# Fitting a helical minibinder to the ycf27 regulator

A protein surface that sets charged groups beside hydrophobic ones poses a chemical problem: a binder must cover the nonpolar side chains without stranding the charges away from water. The putative transcriptional regulator ycf27 from *Actinoplanes* presents such a site, with aspartates close to leucine, phenylalanine and proline side chains.

Target sequence, possibly one domain of the protein: MDQPLVVVAEDDRDVRDLLTFFLEKAGYRTIGAHDGATAARLLTTTRPAALITDVHMPDMNGMDLCRLARRTFATQDIPIIMFSANTHQHDMQAGITAGADSYLPKPLSPSAVVSRLDELLSAGGLRRRDDVPAHTRAAVGGVFTLAGS

Starting 80-residue minibinder: MSKKEKKEEQKEFIEKLIESLFIQFQALQEEYKERKKEKENSGNGDGEEASEEVKKLAKELEKILKILMRLKERLEKVEQ

Predicted structure:
């Protein structure tokens, strides 16, 4: 079977290249998008197994991208990880409401992003029922902090 | 947010990316050295497969170095 395809939507080239490097090292295929419009096209044309998106991007932001993915049949159930420098709880809740399964702070360890994706795909890849409840997404996103506090 | 606070936040962001990537670079470099040594010691190598592994690791090292160099340059510009 082919490796799962992940769309990485991030306008910062270094962050995008870093994420794609770690994801590919972990066994994923990746397609990077430098803006939301490109990412939106990729969601429909490549039907990825997961989406990793920054919240703030030119054109279509990550919240809109999440909403698009969730209302599109081909991608409505894929894992979505959002990340942002803005970690105010209001913004985190907005991401979850838009459809993200995790909302993580930047800067984030790339290995933590890979681990989180592995977890989400393991849980979602075996779905055959009432999809993953929102409380499961919120709990996982809320307890995963790398700040060491 | 003041300009000083934005600059410091950006610096810390870049430094964390560099640190994370450098750890992986060191691990990959060690794997490359080990694979290269094993290829030489096999005496024969079906060298085609072992050579492809070494080439793949070398390409990965090259990618990670390019990203590290861009991040270092970016950090220097923030310091200006």
């Amino acid at each position: 079977m082919d490796q799962p395809l992940v769309v990485v939507a991030e306008d910062d080239r270094d962050v995008r290249d870093l994420l794609t490097f770690f994801l590919e090292k972990a066994g994923y295929r990746t397609i990077g998008a430098h803006d939301g419009a490109t990412a939106a096209r990729l969601l429909t044309t490549t039907r990825p197994a997961a989406l990793i998106t920054d919240v703030h991007m030119p054109d279509m932001n990550g919240m809109d991208l999440c909403r698009l993915a969730r209302r599109t049949f081909a991608t409505q159930d894929i894992p979505i990880i959002m990340f942002s420098a803005n970690t105010h709880q209001h913004d985190m809740q907005a991401g979850i409401t838009a459809g993200a399964d995790s909302y993580l702070p930047k800067p984030l360890s790339p290995s933590a992003v890979v681990s989180r994706l592995d977890e989400l795909l393991s849980a979602g890849g075996l779905r055959r029922r009432d999809d993953v409840p929102a409380h499961t997404r919120a709990a996982v996103g809320g307890v995963f902090t790398l700040a060491g506090s | 947010m003041s300009k000083k606070e934005k600059k410091e936040e950006q610096k810390e962001f870049i430094e964390k990316l560099i640190e994370s990537l450098f750890i992986q670079f060191q691990a990959l470099q060690e794997e490359y050295k080990e694979r290269k040594k094993e290829k030489e010691n096999s005496g024969n190598g079906d060298g085609e497969e072992a050579s492809e592994e070494v080439k793949k690791l070398a390409k990965e090292l090259e990618k990670i170095l390019k990203i590290l160099m861009r991040l270092k340059e970016r950090l220097e510009k923030v310091e200006q």

All structures and binding outcomes here were computed, not measured in an assay. Each variant was compared with the template, the best design up to that point.

## Q24M

Our model suggested that Q24M enhanced recognition of the target. Gln24, on the binder's first helix, had touched the target's Phe22. Methionine kept that contact and added Phe21, Lys25 and Val140, while the binder's Leu28 gained contact with Phe21. A flexible, nonpolar side chain probably suited the aromatic rings better than a polar amide. This variant became the template.

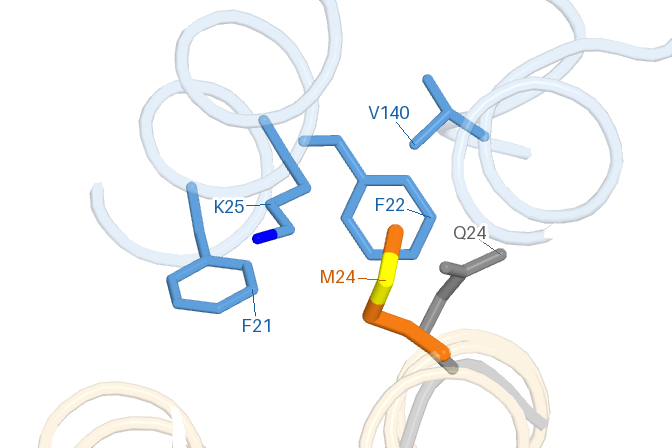
Q24M beside target Phe21, Phe22, Lys25 and Val140, with the old side chain gray, the new one orange and target residues blue. The close-ups each come from a single predicted structure, whose polar contacts are dashed; a bond that most other predictions lack is treated as absent in the text.

## F13L/S20R/L57F

F13L/S20R/L57F appeared to make the binder far less potent in the prediction. On the first helix, Phe13 had rested on the target's Val15 and Pro107, and Ser20 on Pro110; Leu57, on the second, had grazed Lys25. The binder adopted another pose, in which none of the replacements made lasting contact. Arginine may have been too large for serine's place, but the mutations were not separated. The template was kept.

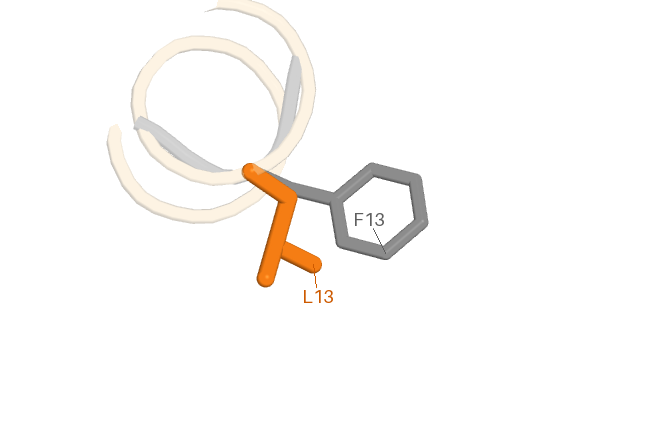
F13L, with no target residue near enough to draw.

## K63L/R70Y/L71Y

Predicted affinity for K63L/R70Y/L71Y stayed about the same. Along the second helix, Lys63 had lain against the target's Phe21 and Leu71 against Asp14. Arg70 had formed salt bridges with Asp14 and Asp17, although it also pressed on the like-charged Arg13. All these contacts vanished in a different pose, so they did not explain the tie. The template was unchanged.

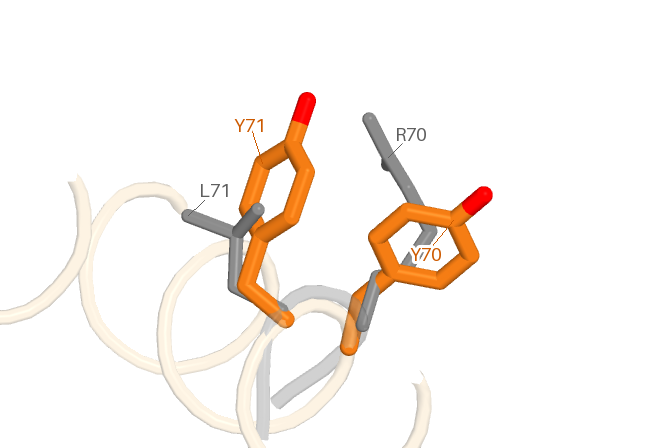
R70Y and L71Y, with no target residue within drawing range.

## R35K/I67M

With R35K/I67M, the binder was predicted to outperform the template. Ile67, on the second helix, had touched the target's Asp17, and methionine reached Phe21 as well. On the first helix, lysine lost Arg35's faint contact with Pro133. Extra packing on the phenylalanine ring was the likelier source of the gain, though neither mutation was tested alone. Both were carried forward.

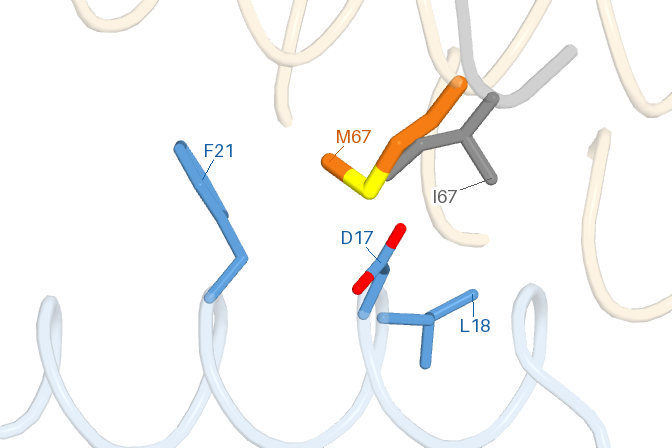
I67M with target Asp17, Leu18 and Phe21.

## L21M/E31L/E34R

The model indicated that L21M/E31L/E34R greatly hindered recognition. On the first helix, Leu21 had sat against the target's Leu18, Glu31 had brushed Lys25, and Glu34 had made no stable contact. The variant could not be placed reliably on the target, leaving no new contacts to interpret. Disturbing the leucine pair was one possible cause, and the template was retained.

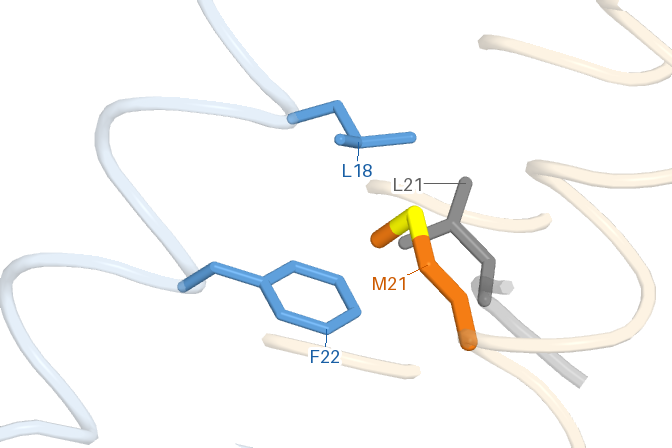
L21M overlaid on the earlier pose, with target Leu18 and Phe22.

## F13V/L17W/R74H

F13V/L17W/R74H was expected to render the binder less potent. Tryptophan kept Leu17's contact with the target's Leu18, added Val15 and hydrogen-bonded to the Leu108 backbone. However, Val13 held only Pro107, and His74 merely grazed Asp14, whereas Arg74 on the second helix had formed salt bridges with Asp12 and Asp14. The binder's Lys16, Ser20 and Leu28 also lost contacts. These losses apparently outweighed the gains, and the mutations were dropped.

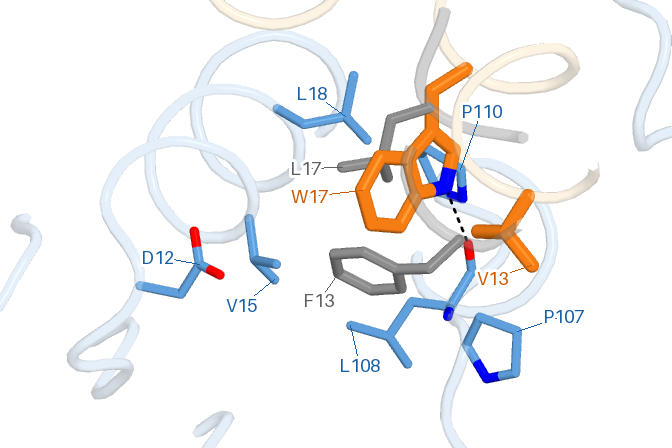
L17W and F13V with target Asp12, Val15, Leu18, Pro107, Leu108 and Pro110.

## A50L

A50L left predicted affinity essentially unchanged. Neither alanine nor leucine at this second-helix position engaged the target, so the added hydrophobic surface presumably had nothing there to cover. Alanine was kept.

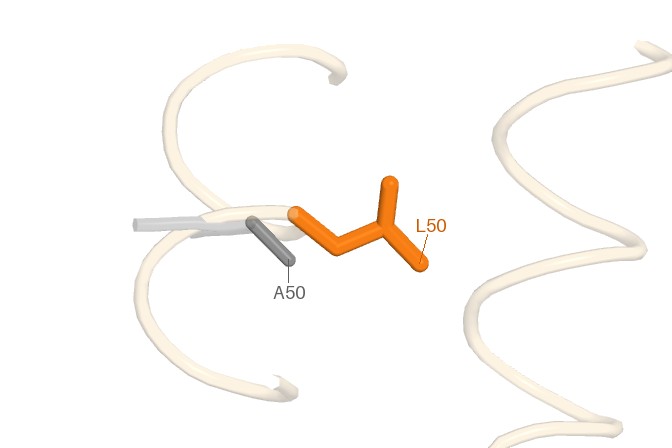
A50L, with no target residue close enough to show.

## F13E/S20M/M24W

Against F13E/S20M/M24W, the template was predicted to be much the better binder, and it stayed. Glu13 traded the target's Val15 for Lys106 while keeping Pro107, and Met20 touched Ser109 in addition to Pro110. Trp24 retained both phenylalanines but lost Lys25, and the binder's Leu28 came off Phe21. A rigid indole may have fitted less well than methionine, though the other mutations could also have been responsible.

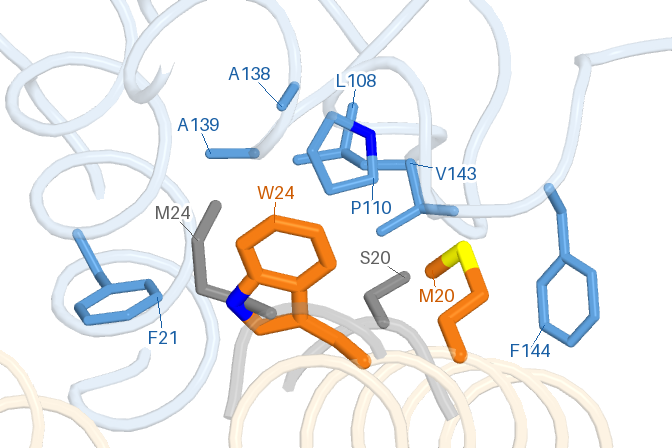
M24W and S20M with target Phe21, Leu108, Pro110, Ala138, Ala139, Val143 and Phe144.

## L17E/A27P

Our model suggested that L17E/A27P hindered recognition. In a new pose, Glu17 lost leucine's contact with the target's Leu18, while Pro27 skimmed Pro107, where alanine had made no steady contact. A carboxylate is a poor partner for leucine, and proline disrupts helical hydrogen bonding, so either could have done the damage. Neither was kept.

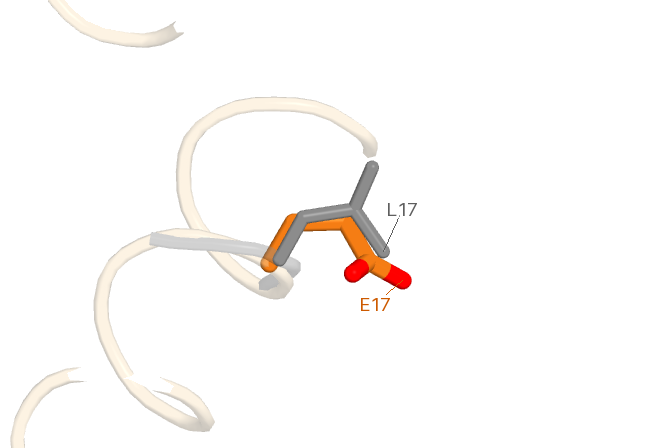
L17E, with no target residue near enough to draw.

## L17A/L57Y/R74Q

L17A/L57Y/R74Q seemed to leave the binder much less potent in the calculation. Ala17 no longer reached the target's Leu18, Tyr57 lost the light touch on Lys25, and Gln74 made neither of arginine's salt bridges. The pose shifted, and the binder's Lys16, Ser20 and Leu21 lost their packing. Hydrophobic and ionic contacts disappeared together, so this variant could not apportion the loss. The template remained.

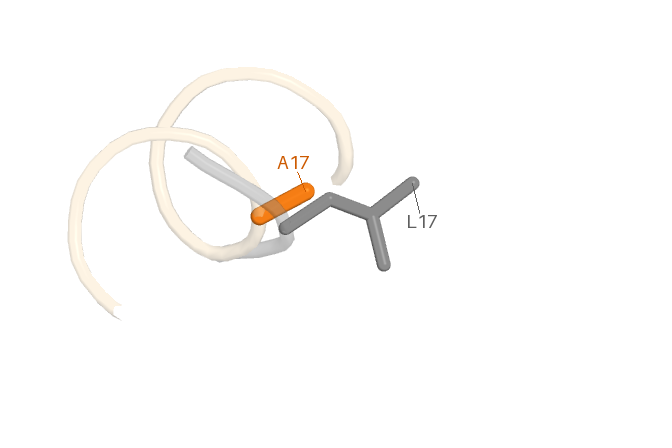
L17A, with no target residue within drawing range.

## I23L

Computed affinity for I23L held roughly level. Ile23, on the first helix, had made no lasting target contact, and its isomer only brushed the target's Ala139, probably too little to matter. The mutation was not adopted.

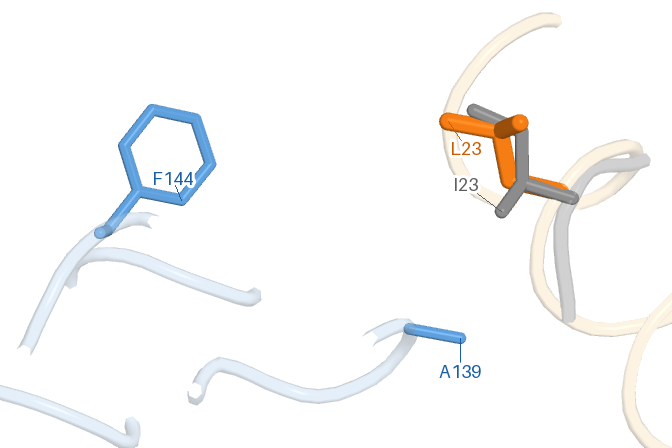
I23L with target Ala139 and Phe144.

## F13A/K16S/L17M

With F13A/K16S/L17M, the template was surpassed in predicted binding. Where Leu17 had touched only the target's Leu18, methionine lay across Asp14, Val15 and Leu18. Ala13 gave up Val15 and barely reached Pro107, while Ser16 preserved lysine's contact with Pro107. Trimming the neighboring side chains may have let methionine settle in, but no mutation could be credited alone. All three entered the template.

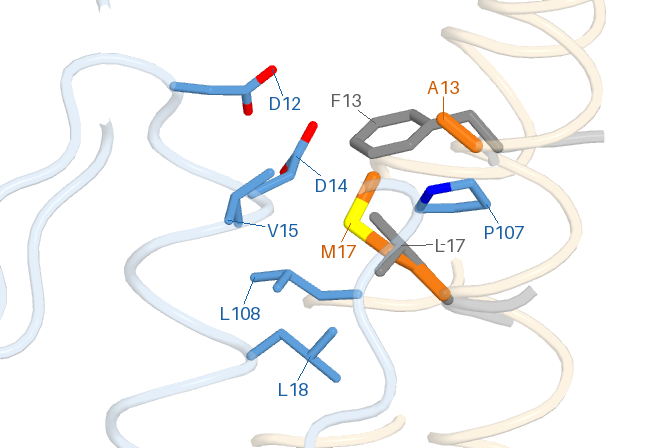
L17M and F13A with target Asp12, Asp14, Val15, Leu18, Pro107 and Leu108.

## E60L/I64L/L71R

The model suggested that E60L/I64L/L71R severely impaired recognition. On the second helix, Glu60 had touched the target's Phe21 and formed a salt bridge with Lys25, Ile64 had rested on Phe21, and Leu71 on Asp14. No dependable pose emerged for the variant. Removing the ion pair or reshaping the surface facing Phe21 might have contributed. The template was kept.

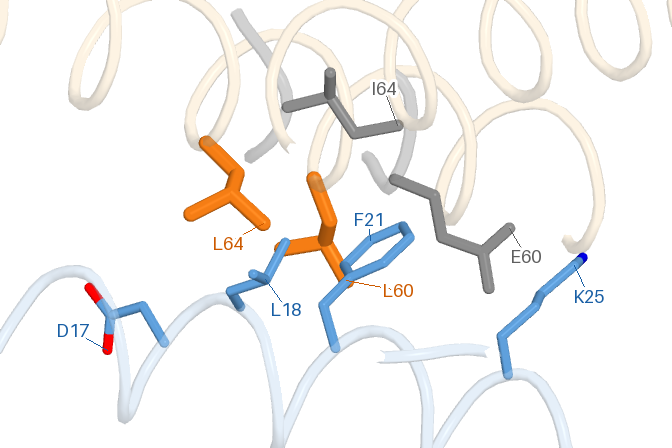
E60L and I64L overlaid on the earlier pose, with target Asp17, Leu18, Phe21 and Lys25.

## S20A

S20A was expected to leave the binder about equally potent. Alanine kept serine's contact with the target's Pro110 and added Phe22. This isolated change suggested that the hydroxyl was dispensable, although the extra contact brought no clear benefit. Serine stayed.

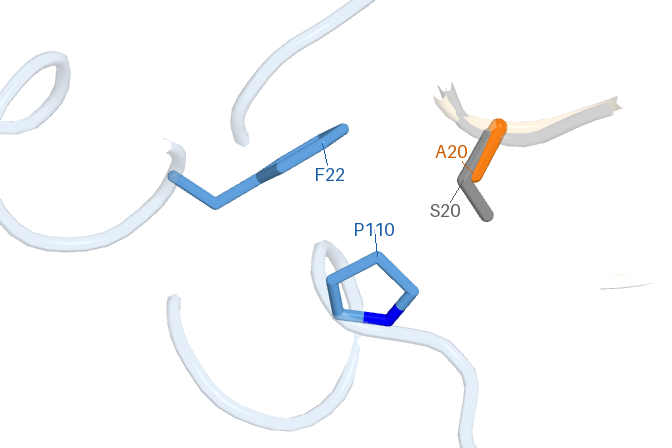
S20A with target Phe22 and Pro110.

## R74Q

Predicted affinity for R74Q fell sharply. Neutral glutamine lost the salt bridges to the target's Asp12 and Asp14, and the pose shifted. The binder's Met17 slipped off Asp14, and its distant Leu28 left Phe21 and Lys25. Since one mutation did all this, Arg74 appeared to anchor the whole interface, which may also help explain the earlier variants carrying histidine or glutamine here. Arginine was retained.

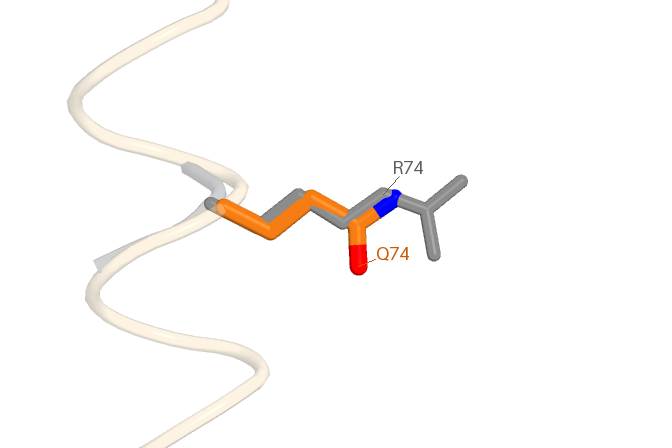
R74Q, with no target residue close enough to show.

## S20L/M67E

Compared with S20L/M67E, the template was modelled as by far the better binder and was kept. In an altered pose, Leu20 lost the target's Pro110, and Glu67 lost methionine's contacts with Asp17 and Phe21. Glutamate could have been repelled by Asp17, and leucine could have crowded the proline; the two effects were not separated.

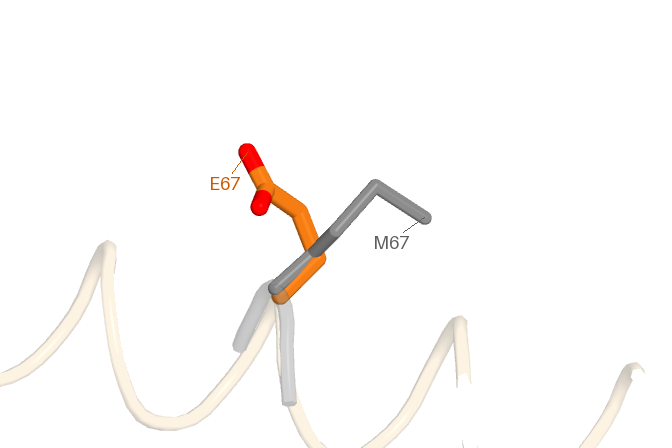
M67E, with no target residue near enough to draw.

## E12Y

Our model suggested that E12Y did not appreciably affect recognition. Glu12, on the first helix, had made no stable target contact, whereas tyrosine rested on the target's Pro107. Aromatic rings often pair well with proline, but this contact yielded no evident gain, and the template stood.

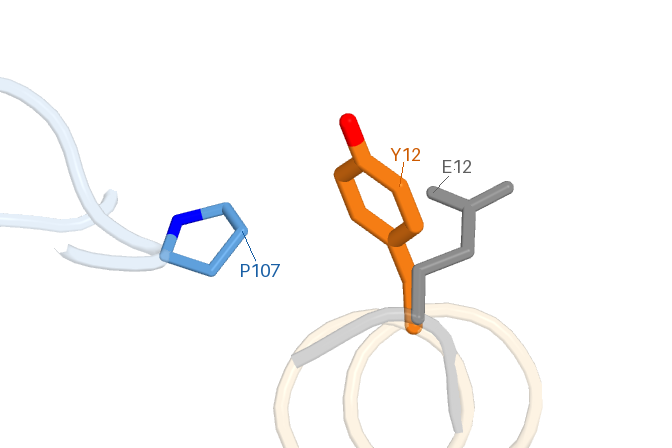
E12Y with target Pro107.

## The resulting binder

The best design carried F13A/K16S/L17M/Q24M/R35K/I67M. It was predicted to bind far better than the starting design, with a confidently modelled interface.

Final sequence: MSKKEKKEEQKEAIESMIESLFIMFQALQEEYKEKKKEKENSGNGDGEEASEEVKKLAKELEKILKMLMRLKERLEKVEQ

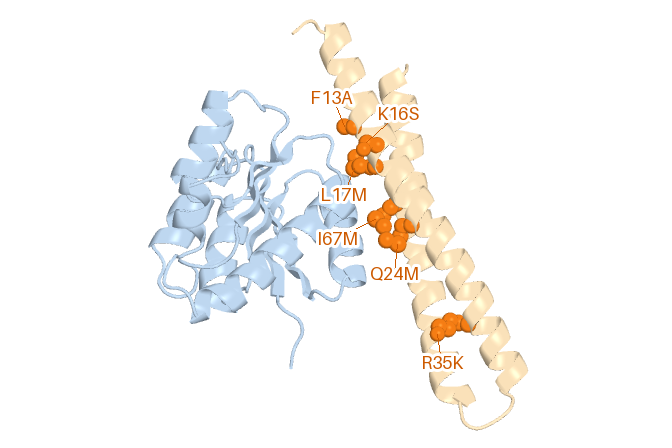
The final complex, with the target pale blue, the binder pale orange and side chains that differ from the start as orange spheres.

## What this target wants from a binder

The predictions favored flexible, nonpolar side chains over the target's hydrophobic patch. Binder Met24 covered Phe21 and Phe22 and was the only improvement traced to a single mutation. Met17 against Val15 and Leu18, and Met67 against Asp17 and Phe21, each arrived with other changes. Binder Leu21 met Leu18, while Leu28, Lys63 and Ile64 helped enclose Phe21.

Complementary charges flanked this patch. The predictions strongly favored Arg74 opposite the target's Asp12 and Asp14. Binder Glu60 paired with Lys25, and Arg70 with Asp14 and Asp17, although neither was tested alone and Arg70 was replaced in one variant without predicted cost.

Serine or alanine suited binder position 20, facing Pro110; every larger residue tried there belonged to a much poorer multiple mutant. The predictions argued most clearly against neutralizing position 74, and more tentatively against bulk at 20, acidic residues at 17 or 67, and proline within the first helix. Hydrophobic substitutions at positions 12, 23 and 50, at the fringe of the interface or away from it, offered no computed advantage.